Scientist: A tryptophan sits in a loop of our target, the Mut7-C RNAse domain-containing protein from Pseudomonadota, at a site that also holds several arginines. The target sequence is: MKLLCDAMLKGLARWLRAAGYDTELPRPDESDRDIIERARHEGRWLVTRDRKLLEFRHADETVRHLQANSLDDCVVELSARLSIDWQYRPFSRCLLCNRPLEPVPEARREAVPVDVRDQALWQCPACGRLYWEGSHVRRMRHRLEDFTRKIRG

The starting design, a 70-residue minibinder, is: QSKEDIFEFLLMSVSNVALIEIENLDLKKLIKENPEDFDEIKKLAKKHGIDYEEVLKKFKKEMEEELKKQ

Modelled complex:
């Protein structure tokens, strides 16, 4: 499953990426028509809060409109419409770049504090952001578990 | 591992806590809402002789520079 979230849903998109889903955002100069056509071309569900996107041709095949305003309500509403596993492949993708993460090269591992060096270290091949099992990642893993519990009831 | 390398790691750690709260980022609010994350960053800075407040100051400057590009 691949997704494209509109600009009003950047937070949701990052959590979908945290769960391991290929989730794109609009490019700066894309029109509504461009966004829908890209979503169709790339086989993506277009997730949006903009009701106007439902008026485009073939919107029923491509667009999923969310009424929710909060992240938690978006998670529940989206999960009712798509089969999302919020623990699919946690932390397998860069939250900013949507690129699959890769192991950190040995030379970069030497620049990391010794306190952190001996664990699994991952990096984004595009922006270089480092991922490791710190308190931030542990809290985000727990929140992905909370999303799973929330959609089950 | 140099002090500069550790400083850059700590700066990235702060940035990682901020990943999901891009809009209207307020550093004081970020710290208040994520106390365990910032306690961990602060302890690591102290252990390695890095000035934690300089890490926060650098992060705030970089965020302000990103906002000016809009």
């Amino acid at each position: 499953m691949k997704l494209l979230c509109d600009a009003m849903l950047k937070g949701l998109a990052r959590w979908l990426r945290a769960a391991g889903y290929d989730t794109e955002l609009p490019r700066p100069d894309e029109s509504d028509r461009d966004i829908i056509e890209r979503a169709r071309h790339e086989g993506r569900w277009l997730v949006t809060r903009d009701r106007k996107l439902l008026e485009f041709r073939h919107a029923d095949e491509t667009v999923r409109h969310l009424q929710a305003n909060s992240l938690d309500d978006c998670v529940v509403e989206l999960s009712a419409r798509l089969s999302i596993d919020w623990q699919y492949r946690p932390f397998s993708r860069c939250l900013l770049c949507n690129r699959p993460l890769e192991p950190v090269p040995e030379a970069r591992r030497e620049a990391v504090p010794v306190d952190v060096r001996d664990q699994a270290l991952w990096q984004c091949p595009a922006c270089g952001r480092l991922y490791w099992e710190g308190s931030h990642v542990r809290r985000m893993r727990h929140r992905l578990e909370d999303f799973t519990r929330k959609i089950r009831g | 591992q140099s002090k500069e390398d550790i400083f850059e790691f700590l700066l990235m750690s702060v940035s990682n806590v901020a990943l999901i709260e891009i809009e209207n980022l307020d550093l004081k609010k970020l710290i208040k809402e994520n106390p365990e994350d910032f306690d961990e960053i602060k302890k690591l800075a102290k252990k390695h002789g890095i000035d934690y407040e300089e890490v926060l100051k650098k992060f705030k400057k970089e965020m302000e520079e990103e906002l000016k590009k809009q």

How does it meet the target?

Colleague: Binder helix 1 lays Phe9 against that tryptophan, Trp132, and runs past the target's Arg129. Binder helix 3 faces the target's Asp115, Ser135 and Arg139. Every structure here, and every gain, loss or lack of change, is computed rather than measured.

Scientist: What does the first trial, D5E+F9M+K47T, do?

Colleague: It is expected to reduce affinity greatly. Binder Phe9 touches the target's Val112, Pro113, Val116, Leu130 and Trp132, whereas methionine misses both valines. Binder Thr47 lacks the lysine's salt bridge to target Asp115, and binder Glu5 only grazes target Ala111. Any of these losses could matter. The starting design remains the running best.

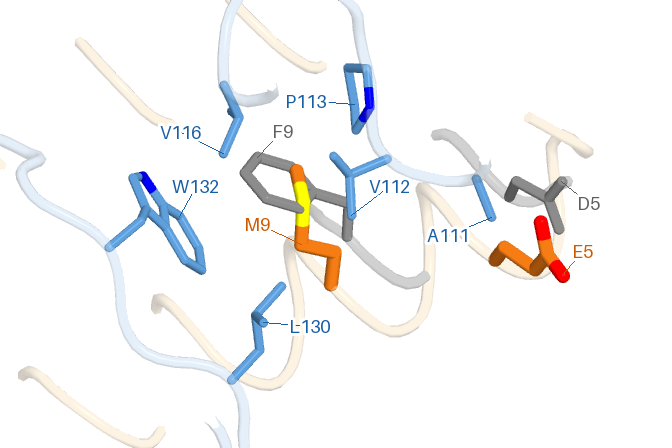
F9M and D5E near target Ala111, Pro113 and Trp132, with old side chains gray, new ones orange and target residues blue. Dashes in these pictures mark polar contacts in a single prediction; a bond that most other predictions lack is treated as absent in the text.

Scientist: And L19D on its own?

Colleague: That mutation is expected to enhance affinity, and it enters the running best. Binder Asp19 keeps the leucine's backbone hydrogen bond to target Arg14 and its contact with target Leu96, though it loses Leu95. Where leucine simply rests against target Arg129, aspartate forms a salt bridge. The charge pairing probably outweighs the lost packing and the hydrogen bond that binder Ser15 no longer makes to that arginine.

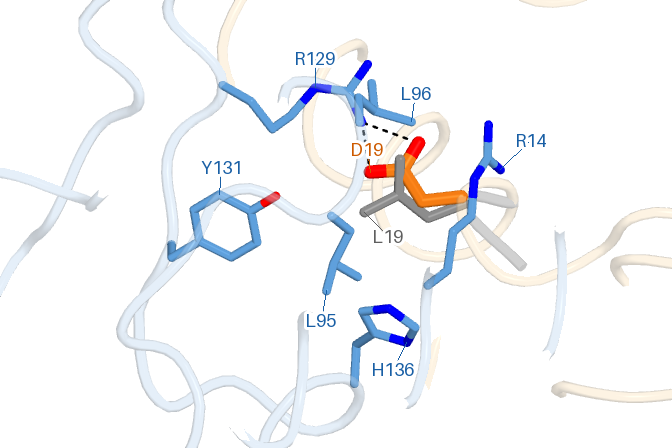
L19D with target Arg14, Leu95, Leu96 and Arg129.

Scientist: What about adding S13A+I22E+K43N?

Colleague: The set is expected to enhance affinity, so all three are carried forward. Binder Ala13 lies against target Trp132, as the serine does. Binder position 22 shifts from the target's Lys10 to its Gly11, and position 43 has no lasting contact either way. Elsewhere, binder Glu36 gains a salt bridge to target Arg139. No single mutation can take the credit.

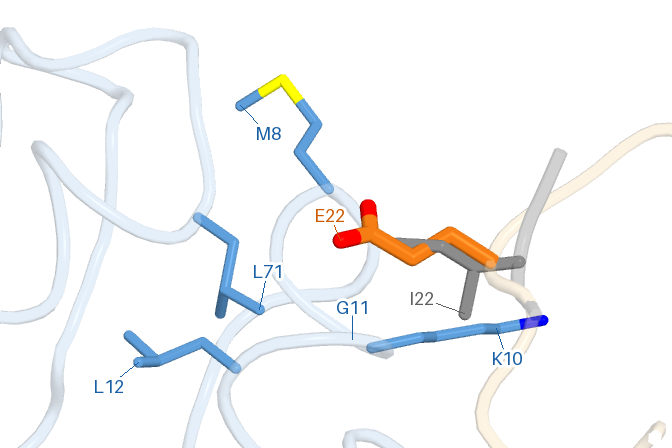
I22E beside target Lys10 and Gly11.

Scientist: How does M12L+D19S+E36Y fare?

Colleague: A large drop in affinity is expected. Binder Leu12 preserves the methionine's contacts with target Arg129 and Leu130. However, binder Ser19 loses the salt bridge to target Arg129, and binder Tyr36 loses the one to target Arg139. Removing acids from this basic surface is a plausible cause, although their shares cannot be separated.

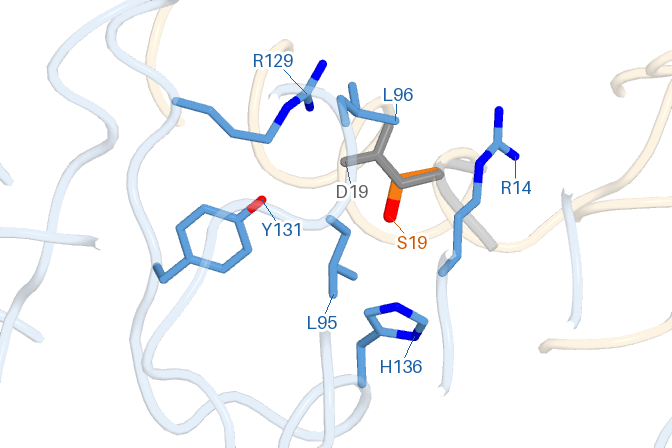
D19S with target Arg14, Leu96 and Arg129.

Scientist: What happens with S15L?

Colleague: It is expected to reduce affinity. Binder Ser15 hardly reaches target Arg129, while Leu15 leans on it and adds a backbone hydrogen bond. Yet binder Glu21 loses its backbone hydrogen bond to target Arg14, and binder Glu36 parts from target Arg139. A local gain may be offset by shifts elsewhere.

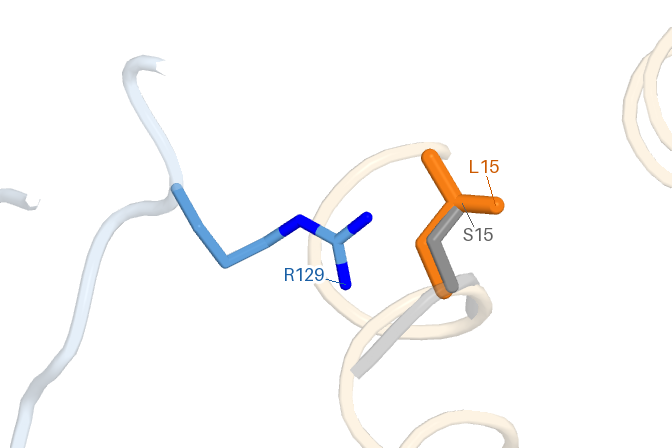
S15L next to target Arg129.

Scientist: And F9M+D19H+K47F?

Colleague: Together they are expected to reduce affinity sharply. The binder cannot be placed reliably, so there are no new contacts to interpret. The mutations remove its aromatic ring beside target Trp132 and the charges that pair with target Arg129 and Asp115, which may be too much to lose at once.

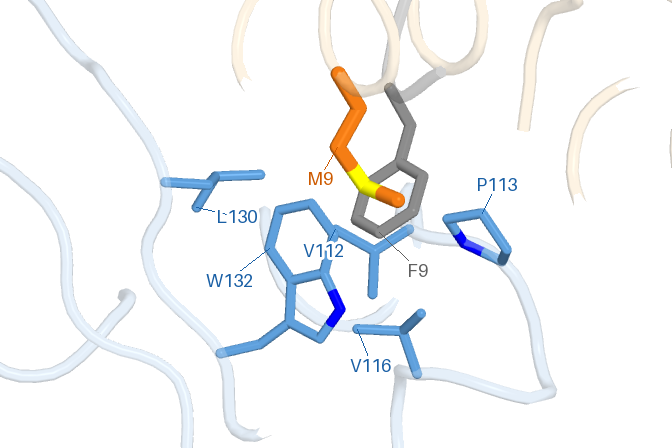
F9M among target Val112, Pro113, Val116, Leu130 and Trp132.

Scientist: Where does S15A+E36R+L44Y lead?

Colleague: To much lower expected affinity. Binder Arg36 has no stable contact, whereas the glutamate pairs with target Arg139, so repulsion between like charges is possible. Binder Tyr44 adds target Pro113 to the leucine's contact with Asp115, and binder Ala15, like serine, only brushes target Arg129. Either the charge reversal or the bulkier tyrosine could be responsible.

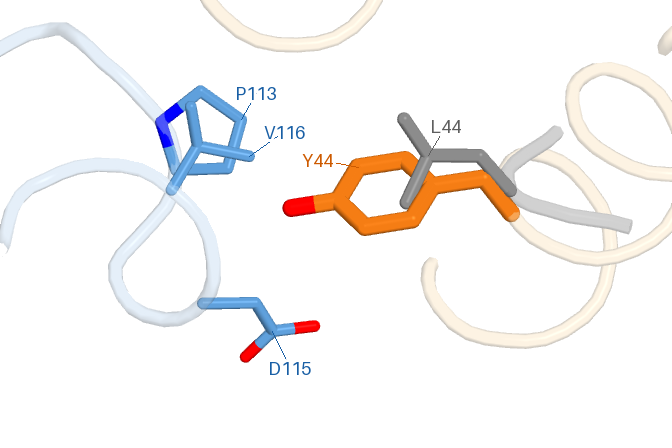
L44Y near target Pro113, Asp115 and Val116.

Scientist: What does N34Y do alone?

Colleague: Affinity is expected to stay about the same, and the running best is unchanged. Binder Asn34 hydrogen-bonds to target Arg139, while tyrosine lies against it instead. Binder Glu36 also loses its salt bridge to that arginine, which suggests the bridge is dispensable and may not explain the earlier drops.

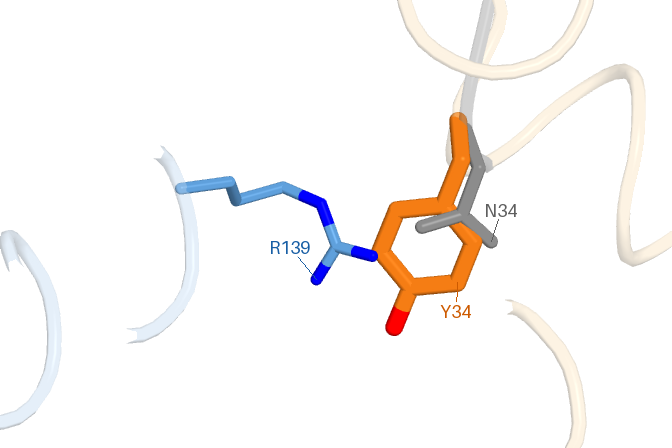
N34Y beside target Arg139.

Scientist: And F9E?

Colleague: This one is expected to reduce affinity severely, and no dependable bound arrangement emerges. Binder Phe9 occupies the hydrophobic patch around target Pro113, Leu130 and Trp132. A carboxylate there would presumably have to shed its water while covering less of the patch. Since this is a lone mutation, the effect traces to position 9.

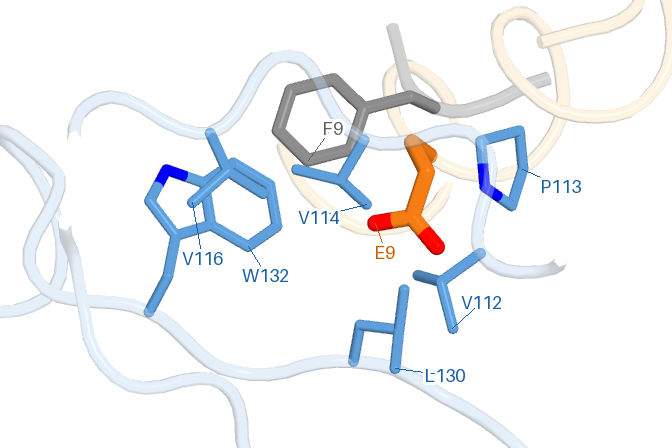
F9E with target Pro113, Val116, Leu130 and Trp132.

Scientist: How about D37E?

Colleague: Little change in affinity is expected, so the binder keeps Asp37. Glutamate retains the salt bridge to target Arg139 and still touches target Ser135 and His136, although it loses the aspartate's hydrogen bonds to them. The charge may count for more here than those bonds.

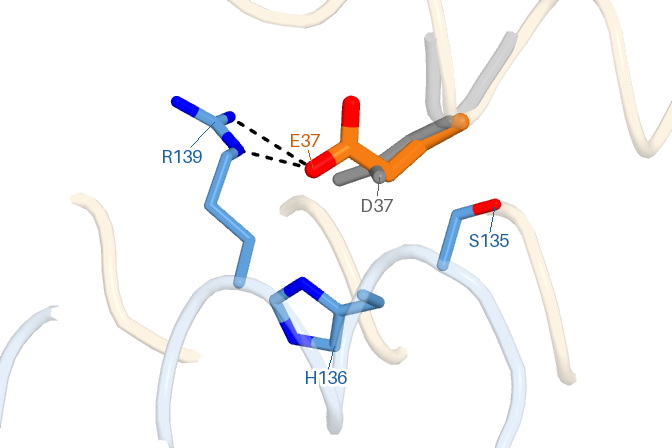
D37E with target Ser135, His136 and Arg139.

Scientist: What comes of F9L+A13S+D19M?

Colleague: Expected affinity falls steeply. Binder Leu9 reaches only Pro113 and Trp132 of the target patch, so being hydrophobic may not be enough there. Binder Met19 touches target Leu95 and Arg129, but gives up the salt bridge and the backbone hydrogen bond to target Arg14. Binder Ser13 still meets target Trp132, leaving the other two mutations as likelier causes.

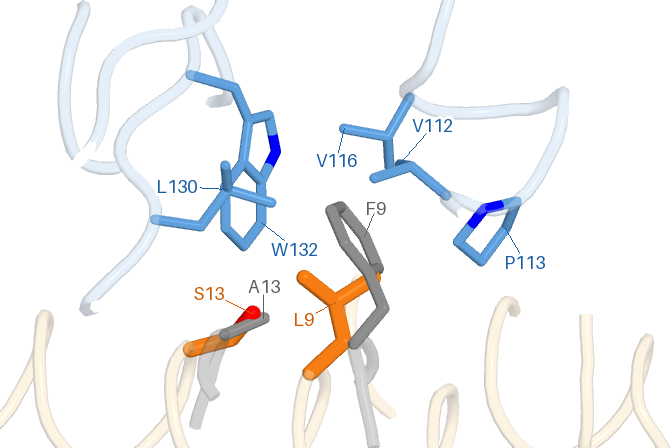
F9L and A13S near target Pro113, Leu130 and Trp132.

Scientist: And the trial with M12N+I20E+N34Y?

Colleague: It is expected to enhance affinity and becomes the running best. Binder Glu20 keeps the isoleucine's contact with target Met140, adding a hydrogen bond to target His136 and a salt bridge to Arg139, which binder Glu36 releases. Binder Asn12 trades contact with target Arg129 for a hydrogen bond to the backbone of target Leu130. Binder Tyr34 again rests on target Arg139. Since N34Y alone is neutral, the new polar contacts are an appealing explanation, but neither of the other mutations is isolated.

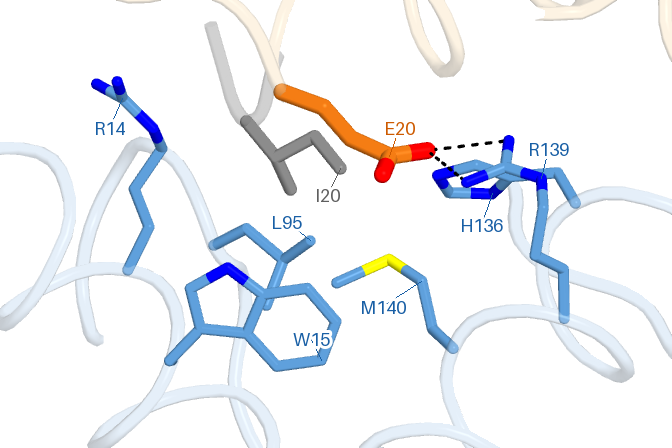
I20E with target His136, Arg139 and Met140.

Scientist: From there, what does D5E+F9K+N16H do?

Colleague: It is expected to reduce affinity greatly, and the binder's position becomes uncertain. Lysine puts a charge where binder Phe9 covers the hydrophobic patch. Histidine replaces binder Asn16, which hydrogen-bonds to target Arg129 and the backbone of Leu130. Given F9E, the lysine might suffice to explain the result, so we learn little about the others.

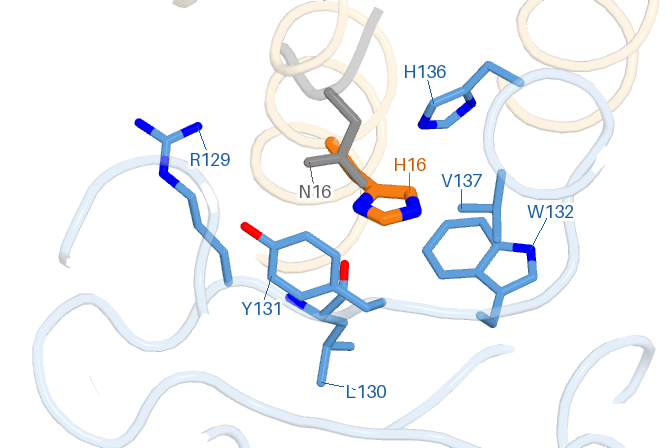
N16H among target Arg129, Leu130 and His136.

Scientist: What about N12E+L44K+K47R?

Colleague: A large loss of affinity is expected, and the contacts do not explain it. Binder Glu12 keeps the hydrogen bond to target Leu130 and gains a salt bridge to target Arg108. Binder Lys44 and Arg47 both pair with target Asp115, where previously Leu44 supplies packing and Lys47 the charge. Extra salt bridges do not guarantee a better prediction.

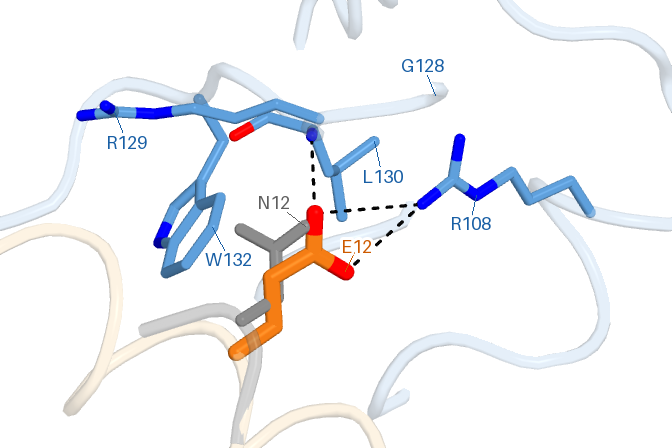
N12E near target Arg108, Arg129 and Leu130.

Scientist: How does Q1L+E20I+K47L compare?

Colleague: These mutations are expected to reduce affinity substantially. Binder Leu1 loses the glutamine's hydrogen bond to the backbone of target Val114. Binder Ile20 touches target Arg14, Trp15 and Met140 but forfeits the polar links to His136 and Arg139, and binder Leu47 cannot pair with target Asp115. Each removes a polar interaction, and the added packing apparently does not compensate.

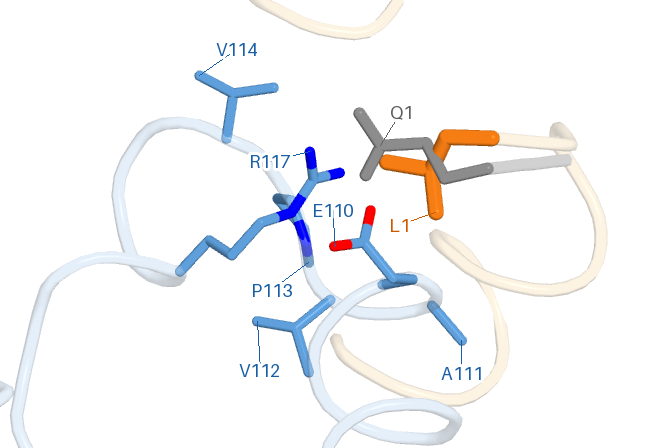
Q1L with target Ala111, Val112, Pro113 and Val114.

Scientist: And A13W+Y34Q+L44Y?

Colleague: That combination is expected to reduce affinity. Binder Trp13 touches target Trp132, as alanine already does. Binder Gln34 hydrogen-bonds to target Arg139 in place of the tyrosine's packing, and binder Tyr44 hydrogen-bonds to target Asp115 but leaves Pro113. Meanwhile the binder's Ile6 and Phe9 lose target Pro113 and Val112 respectively, and its Glu20 loses the hydrogen bond to target His136. The larger side chains may nudge the binder out of place.

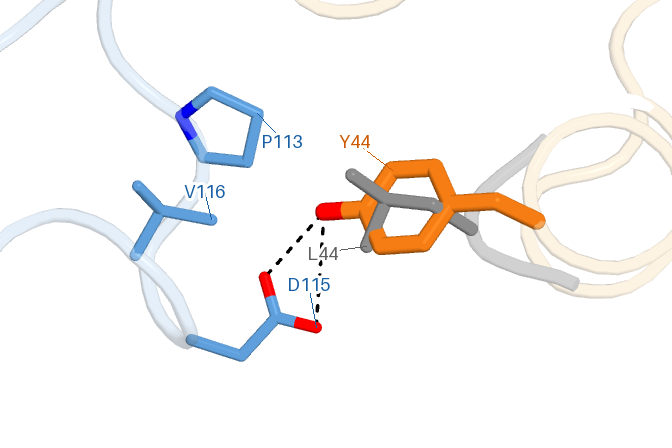
L44Y beside target Pro113, Asp115 and Val116.

Scientist: Which design is best overall?

Colleague: The one carrying L19D, S13A+I22E+K43N and M12N+I20E+N34Y. Its interface is modelled with confidence, and its expected affinity is far above that of the starting design. Its sequence is: QSKEDIFEFLLNAVSNVADEEEENLDLKKLIKEYPEDFDEIKNLAKKHGIDYEEVLKKFKKEMEEELKKQ

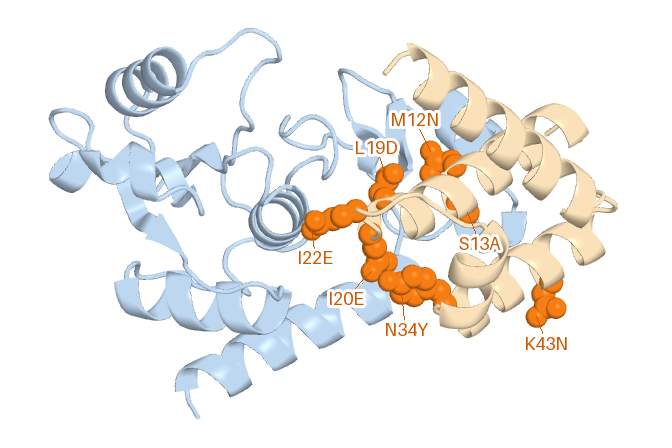
The final complex, with the target pale blue, the binder pale orange and side chains that differ from the start as orange spheres.

Scientist: So what does this target want from a binder?

Colleague: The predictions favor a hydrophobic anchor with complementary charges around it. The anchor is binder Phe9, spread across the target's Val112, Pro113, Val116, Leu130 and Trp132, with the binder's small Ala13 alongside. Acids suit the target's arginines: binder Asp19 against Arg129 has the clearest support, while binder Glu20 and either aspartate or glutamate at position 37 engage Arg139.

On evidence from combined mutations only, the predictions also favor the binder's Gln1, Asn12 and Asn16, which hydrogen-bond to the target backbone, and its Leu44 and Lys47 beside target Asp115. Binder position 34 accepts asparagine or tyrosine.

They disfavor a charge at binder position 9, and leucine at 15. They probably also disfavor smaller hydrophobic side chains at 9, losing the acid at 19, and added bulk at 13 or 44.